# Minibinder variants against a Gnk2-homologous domain

The target is a Gnk2-homologous domain of cysteine-rich repeat secretory protein 26 from Arabidopsis thaliana. The site is a face of β-strands and adjoining loops, where tyrosines, leucines and a tryptophan lie among polar and charged side chains.

Target sequence: YLNHQCNNTQGRYTHGSTFEKNLNQVLHNISNLDLRYGYAYVSNVVAYKVSKDPNIVFVLLQCRGDSFGSKCHSCLSTAVSGLRERCPGNRGATIWYDQCLLEISSVDS

The binder has 88 residues and meets this face with two helices and the loop between them.

Starting sequence: NAVAMLKNAISFLKQQIKLAKRMKKDTGEDAEEHWRHIKTFARFAIKQVREFVKDVEETIEEDEDKEELKKLIKEIRKLIKKLKKLIQ

Backbone model:
């Protein structure tokens, strides 16, 4: 663990919410990628869905250039747990580990 | 599909730029540490996207979407320049 930042400007979500379900799905989808290039930017939206959906989730994963495959997957798992612990219920948050950066957001910007 | 993957790389770089702009404005004792981490990861992001672009370019002349791929790569290079300037 290096540091984190909770982004309070995007609001919060509760346990069992549609936002949490979508977040868990996006994190699961990223965990199944091979991460060949050591990064991912994934959303729960399929193209041409409604704009202004309050339950849209975006996840950015960036591993270090020497952290491919299993190291990147291990860091993602650690970062997900750390982000949930340090920024519980935040719709936007960023966490840094030595091997990766993880960011969640409810906006594409 | 290379078009979709290049579009995703564009979105990834745009998000890296937005994150860097936000952290550059951040103030407080941790702000210098956050900014150091942003610069380190942004340099990796640039290298990793360039590696992907190189792989696409190896077969681009034989791709039926060649003109769209060239357009997307040009946008990626523009975003890389913007990110590099931001973190220098």
């Amino acid at each position: 663990y290096l540091n984190h930042q909770c982004n309070n400007t995007q609001g919060r979500y509760t346990h069992g919410s549609t936002f949490e379900k979508n977040l868990n799905q996006v994190l699961h989808n990223i965990s199944n990628l091979d991460l060949r290039y050591g990064y991912a930017y994934v959303s729960n939206v399929v193209a041409y869905k409604v704009s202004k959906d309050p339950n849209i989730v975006f996840v950015l994963l960036q591993c270090r250039g020497d952290s491919f495959g299993s190291k990147c997957h291990s860091c993602l798992s650690t970062a997900v747990s750390g982000l949930r612990e340090r920024c519980p219920g935040n719709r936007g948050a960023t966490i840094w580990y030595d091997q990766c950066l993880l960011e969640i957001s409810s906006v594409d910007s | 599909n290379a078009v979709a993957m290049l579009k995703n790389a564009i979105s990834f770089l745009k998000q890296q730029i937005k994150l860097a702009k936000r952290m550059k404005k951040d103030t407080g004792e941790d702000a210098e540490e956050h900014w150091r981490h942003i610069k380190t990861f942004a340099r990796f992001a640039i290298k990793q996207v360039r590696e992907f672009v190189k792989d696409v370019e190896e077969t681009i002349e034989e791709d039926e979407d060649k003109e769209e791929l060239k357009k997307l790569i040009k946008e990626i290079r523009k975003l890389i320049k913007k990110l590099k300037k931001l973190i220098q």

Every structure described here, and every gain, loss or lack of change in binding, is a computational estimate rather than a measurement. Each round applies mutations to the template, meaning the best design so far. Mutations always refer to the binder.

## Helix 2 at target Tyr37

Round 1 sets the Phe52→Leu variant against the template: the variant is predicted to bind much more tightly. Both side chains rest against target Tyr37. With leucine in place, binder Met5 also reaches that tyrosine, while binder Gln48 loses a hydrogen bond to its backbone. The smaller hydrophobic side chain may let both helices settle around the ring. This variant becomes the template.

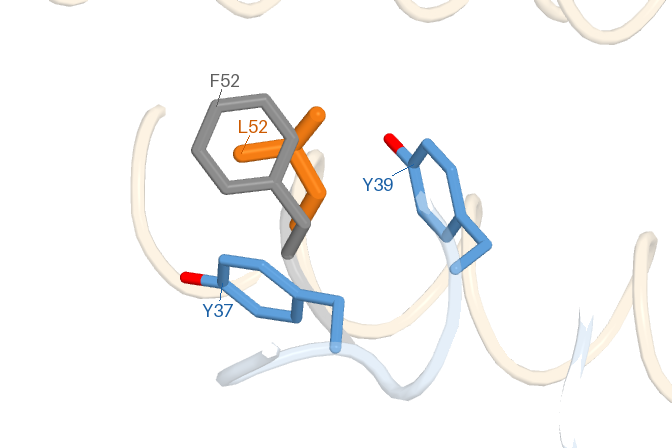
Phe52→Leu beside target Tyr37 and Tyr39, with the old side chain in gray, the new one in orange and target residues in blue. Here and below, any dashes link polar atoms that lie close in one sampled model; the discussion ignores those that don't recur across predictions.

## The central strands and their flanks

If Asn8→Glu, Phe12→Asn and Leu19→Phe are made on helix 1, as in round 2, predicted binding is far poorer. Position 8 loses its hydrogen bond to the backbone of target Tyr41. Asn12 forms a hydrogen bond with target Gln62 but no longer covers Leu60, and Phe19 leaves target Leu101 for Thr94 and Glu103. Uncovering these leucines is a plausible cost, although no single mutation can be blamed. The template is retained.

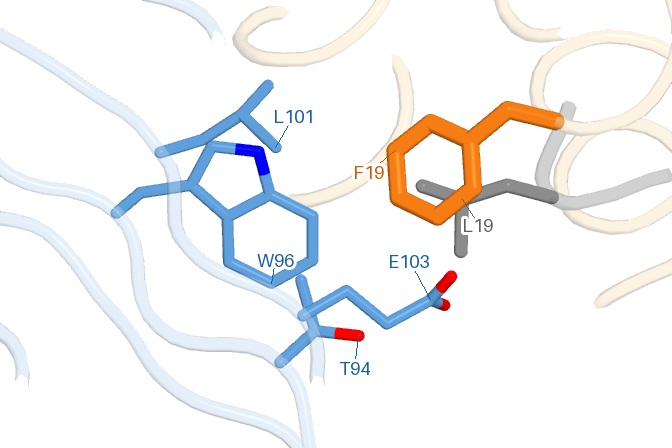
Leu19→Phe among target Thr94, Trp96, Leu101 and Glu103.

For the round 3 variant, with Phe44→Gly and Lys47→Glu on helix 2, we expect stronger binding than the template's. Glycine gives up the ring's packing against target Arg64 and Gly65, and position 47 has no lasting target contact before or after. Binder Gln48 regains its hydrogen bond to the backbone of target Tyr37 but loses packing there and on Gly38. These contacts do not readily explain the gain. Both mutations are carried forward.

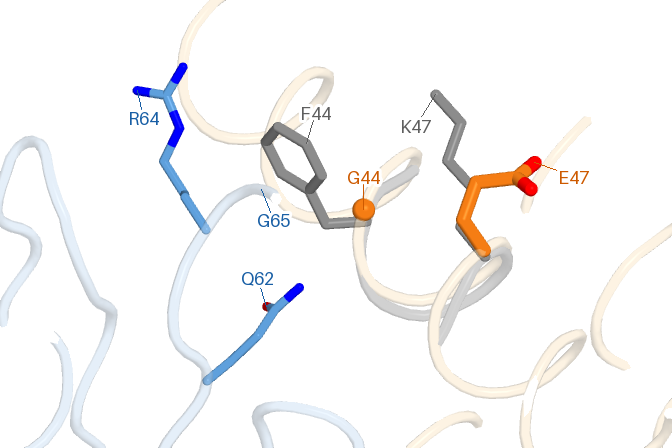
Phe44→Gly and Lys47→Glu, shown with target Gln62, Arg64 and Gly65.

Round 4 swaps in Lys7→Asn and Phe12→Gln, and the design ends up a much weaker binder in the prediction. Position 7 stays out of the interface. Gln12 makes a hydrogen bond to target Gln62 but loses Leu60, as Asn12 does, and binder Asn8 and Ser11 shift from target Tyr41 to Tyr39. The repetition suggests that an amide is a poor substitute for hydrophobic bulk at position 12. Neither mutation is kept.

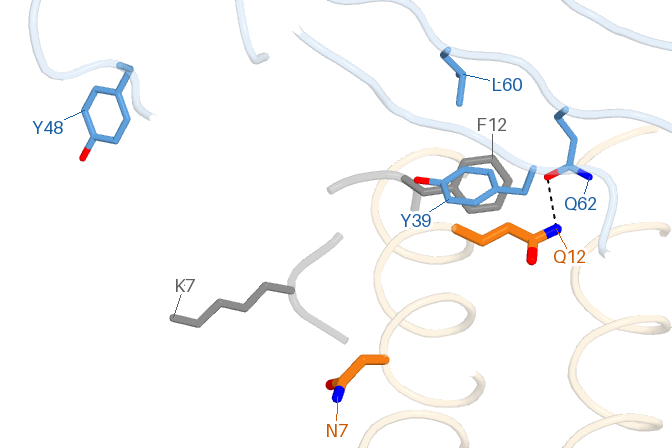
Phe12→Gln and Lys7→Asn, shown with target Tyr39, Leu60 and Gln62.

Round 5 compares Gln16→His plus His34→Leu with the template: the two are predicted to bind about equally. On helix 1, His16 preserves glutamine's hydrogen bond to target Gln62. On helix 2, Leu34 cannot keep the hydrogen bond to target Asn3, but its packing extends to Gln5 and Trp96, which may compensate. The template stands.

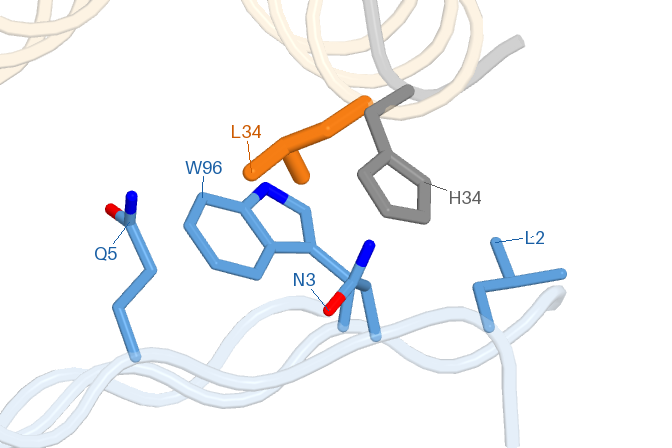
His34→Leu near target Leu2, Asn3, Gln5 and Trp96.

If Gln16→Phe is made alone, as in round 6, binding is expected to be poorer. The ring lies against target Leu60 and Gln62, and packing grows elsewhere along helix 1, but the hydrogen bond to Gln62 disappears. Covering that polar side chain while removing one of its partners may cost more than the packing returns in this template. The mutation is not adopted in this round.

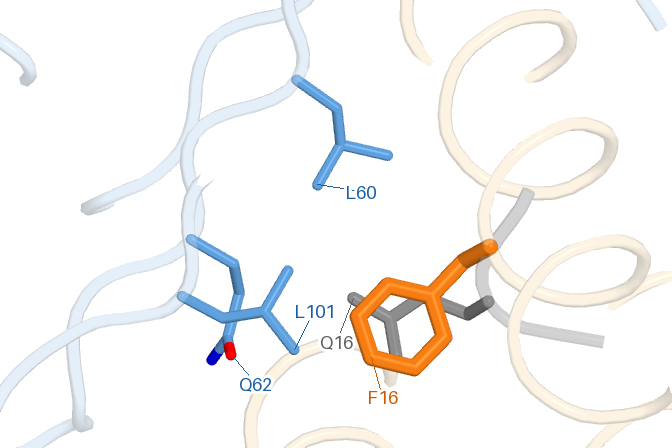
Gln16→Phe beside target Leu60, Gln62 and Leu101.

## Around target Tyr39

For round 7, with Gly44→Tyr, Gln48→Phe and Val49→Trp, we expect binding far weaker than the template's. No reliable bound structure emerges, so the new contacts are unknown. In the template, binder Gln48 hydrogen-bonds to target Gln62 and the backbone of Tyr37, Gly38 and Cys63, while binder Val49 sits against target Tyr39. Phenylalanine cannot make those bonds, and three added rings may crowd this stretch of helix 2. All three mutations are dropped.

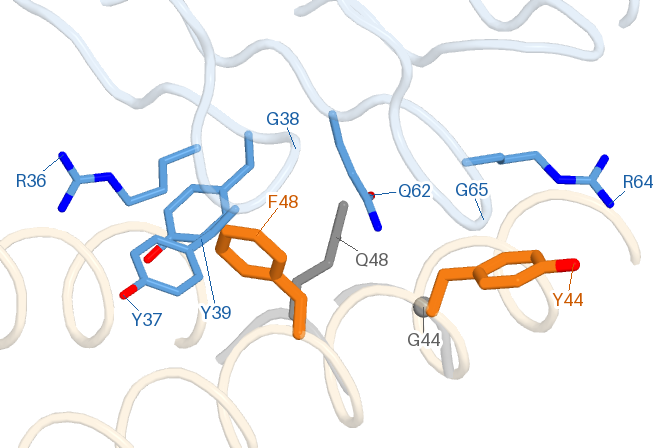
Gln48→Phe and Gly44→Tyr laid onto the template's pose, near target Tyr37, Gly38, Tyr39, Gln62 and Arg64.

With Ala9→Tyr swapped into helix 1 in round 8, the design becomes a much weaker predicted binder. Alanine only grazes target Tyr39, and the variant cannot be placed on the target with confidence. Since this is the sole change, a reasonable inference is that position 9 lacks room for a large ring. Alanine stays.

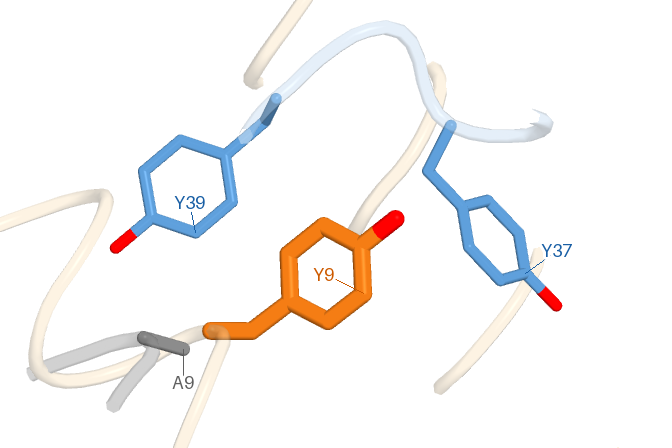
Ala9→Tyr beside target Tyr37 and Tyr39.

## Both helices around target Leu60 and Gln62

Round 9 sets Gln16→Phe, Ile38→Thr and Gly44→Phe against the template: the variant is predicted to bind more tightly. Phe16 again trades a hydrogen bond for packing on target Leu60 and Gln62. Thr38 largely withdraws from target Trp96, and Phe44 restores contact with target Arg64 and Gly65. Because Phe16 alone is unfavorable in round 6, and Phe44 is removed in the favorable round 3, the gain appears to depend on the combination. All three mutations enter the template.

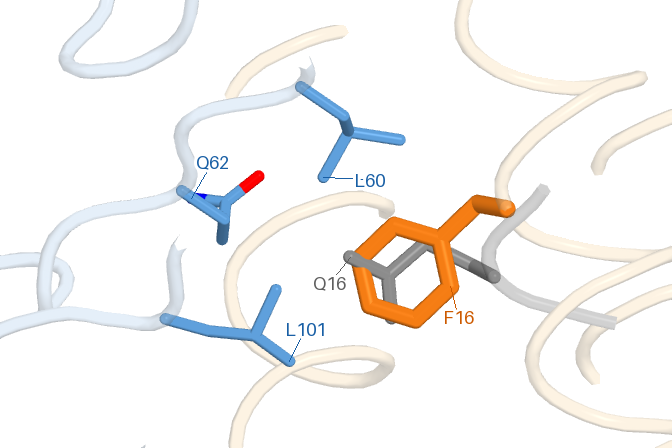
Gln16→Phe, shown with target Leu60, Gln62 and Leu101.

If Phe12→Trp, Leu19→Lys and His37→Phe are made, as in round 10, computed binding is far poorer. In the template, Phe12 covers target Tyr39, Tyr41 and Leu60, Leu19 meets target Leu101 and Glu103, and His37 meets target Leu2 and Trp96. The variant has no dependable placement, so excess bulk at position 12 and a charge beside Leu101 are only possible causes. The template is unchanged.

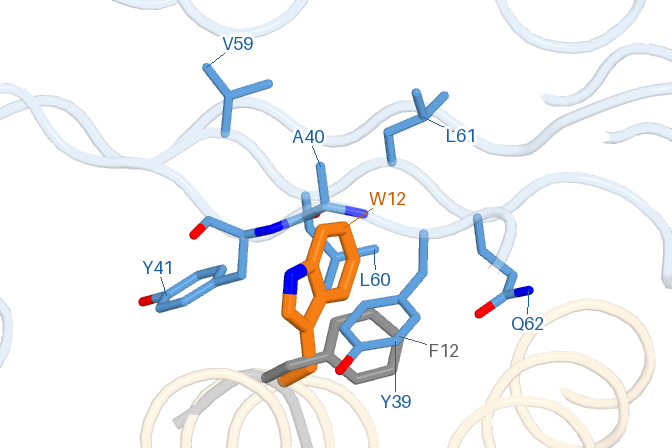
Phe12→Trp laid onto the template's pose, among target Tyr39, Tyr41, Leu60 and Gln62.

## The patches around target Trp96 and Tyr37

For round 11, with His37→Tyr, Glu51→Tyr and Leu52→Val on helix 2, we expect binding on par with the template's. The binder's new tyrosine at position 37 keeps target Leu2 and Trp96 and adds Asn3. Positions 51 and 52 remain against target Tyr37, with Val52 also reaching target Tyr39, while binder Met5 loses its contact. These sites seem to tolerate alternatives that preserve packing. The mutations are not retained.

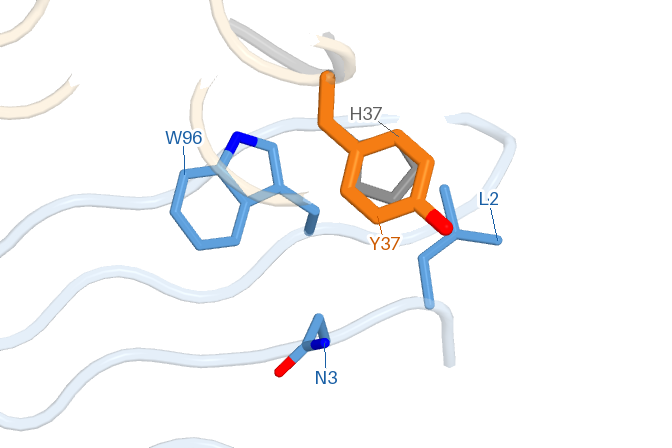
Binder His37→Tyr beside target Leu2, Asn3 and Trp96.

Round 12 swaps in Met23→Leu, near the end of helix 1, and the design is modelled as binding just like the template. The shorter leucine keeps target Trp96 but no longer reaches Gln5 or Thr94, and binder Thr38 gains a hydrogen bond to Trp96. Hydrophobic contact with the indole ring may be what matters most here. The template keeps methionine.

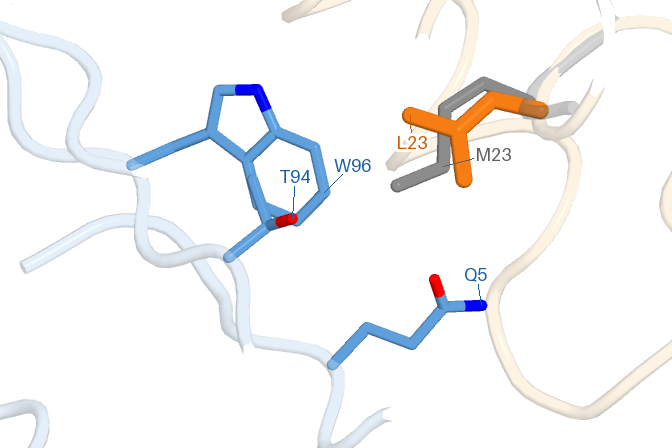
Met23→Leu near target Gln5, Thr94 and Trp96.

Round 13 compares Met23→Asn, Asp26→Ser and Phe41→Ile with the template: the variant is predicted to bind more weakly. Asn23 retains only target Trp96, now through a polar side chain, and Ser26 in the loop loses the hydrogen bond to target Gln5. On helix 2, Ile41 keeps target Gln62, Arg64 and Leu101 but surrenders Cys63, Trp96, Gln99 and Cys100. Losing the ring's broad coverage probably contributes, though its effect is not isolated. The variant is set aside.

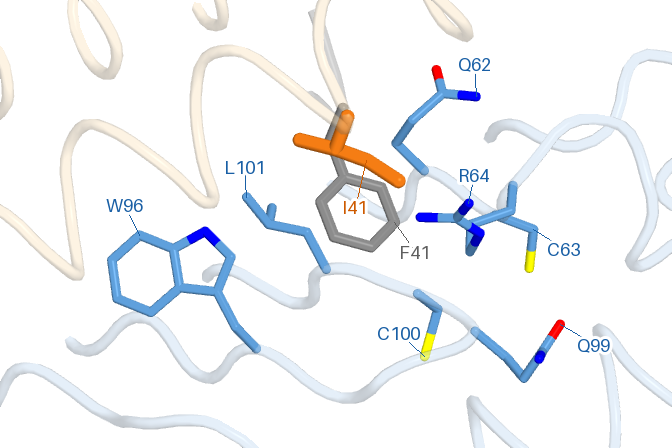
Phe41→Ile among target Gln62, Arg64, Trp96, Gln99 and Leu101.

If Gln48→Asn is made, as in round 14, predicted binding is comparable. The shorter amide still lies against target Tyr37 and bonds to its backbone, but loses packing on Gly38 and the hydrogen bond to Gln62. Those contacts appear dispensable in this template, which keeps Gln48.

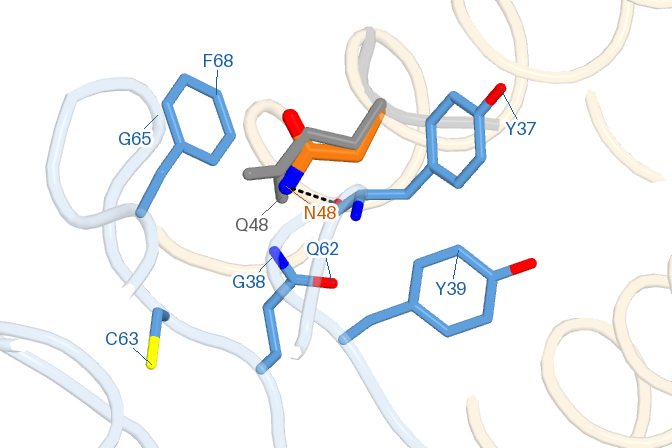
Gln48→Asn beside target Tyr37, Gly38, Tyr39 and Gln62.

## From target Ser109 across the strands

For the Lys18→Ser variant of round 15, we expect binding to match the template's. On helix 1, lysine's packing against target Ser109 gives way to a hydrogen bond, and binder Gln15 adds one to that residue's backbone. At the end of the target chain, competition from water may leave such bonds with little net value. Lys18 is retained.

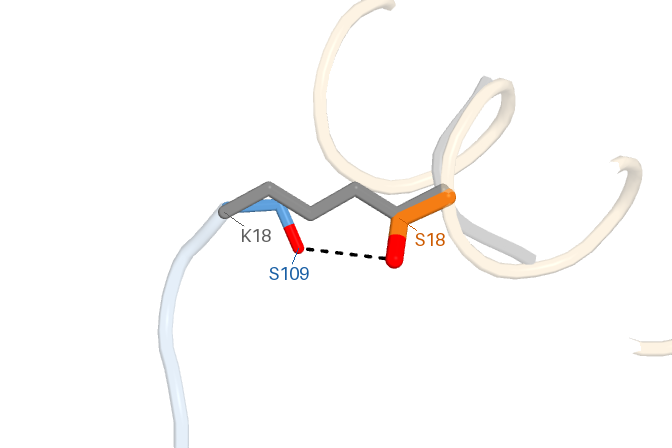
Lys18→Ser beside target Ser109.

With Phe12→Ile, Leu19→Arg and Phe44→Ser swapped in for round 16, the design ends up a weaker predicted binder. Ile12 keeps the same target neighbors. Arg19 leaves target Leu101 for a hydrogen bond to Thr94 and a salt bridge with Glu103, while binder Gln15 and Arg22 lose their bonds to that glutamate. Ser44 still touches target Arg64 and bonds to the backbone of Gly65. The new polar contacts may merely displace existing ones while reducing hydrophobic coverage, but the three effects cannot be separated. The template stands.

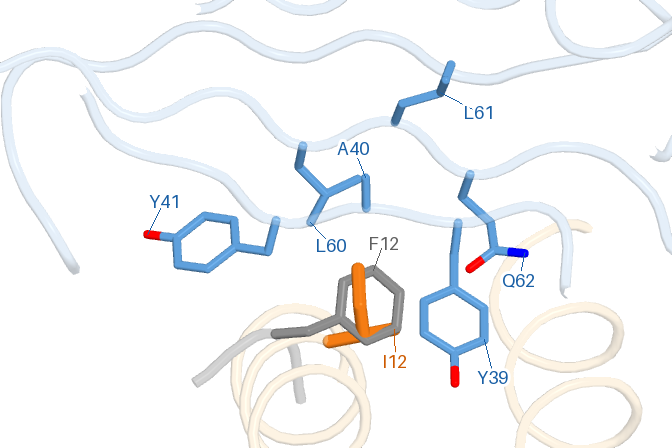
Phe12→Ile among target Tyr39, Tyr41, Leu60 and Gln62.

## The whole interface

The best design is the round 9 variant, which differs from the start by Gln16→Phe, Ile38→Thr, Lys47→Glu and Phe52→Leu. It is predicted to bind far better than the start, with a confidently modelled interface.

Final sequence: NAVAMLKNAISFLKQFIKLAKRMKKDTGEDAEEHWRHTKTFARFAIEQVRELVKDVEETIEEDEDKEELKKLIKEIRKLIKKLKKLIQ

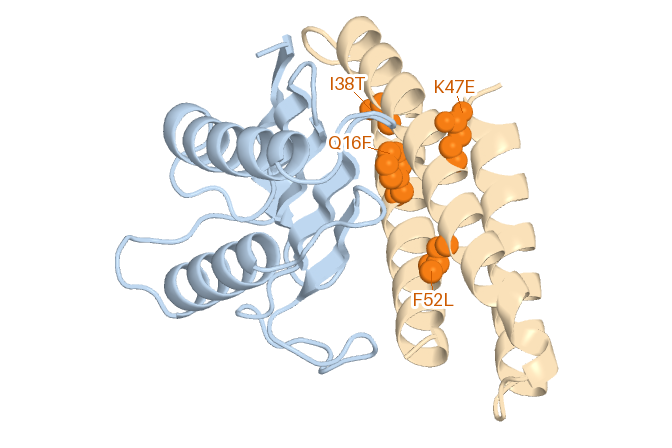
The final complex, with the target in pale blue, the binder in pale orange and side chains that differ from the start as orange spheres.

The predictions favor hydrophobic coverage of the strands: binder Phe12 over target Tyr39, Tyr41 and Leu60, binder Leu19 on target Leu101, and binder Phe41 spanning target Gln62, Arg64, Trp96 and Leu101. Support for these three comes from combined mutations. Single mutations indicate that leucine suits position 52, against target Tyr37, much better than phenylalanine, and that methionine or leucine serves at position 23, against target Trp96. Phe16 is favored only in the company of Thr38 and Phe44.

Around this center, the favored design keeps polar partners: binder Asn8 for the backbone of target Tyr41, binder Gln15 and Arg22 for target Glu103, and an amide at position 48, where either length serves, for the backbone of target Tyr37. Binder positions 18, 34, 37 and 51 appear more permissive. The predictions argue against a large ring at position 9, clustered aromatics at 44, 48 and 49, and combinations that shrink Phe41 or put polar or charged side chains at 12 or 19, even when these add hydrogen bonds.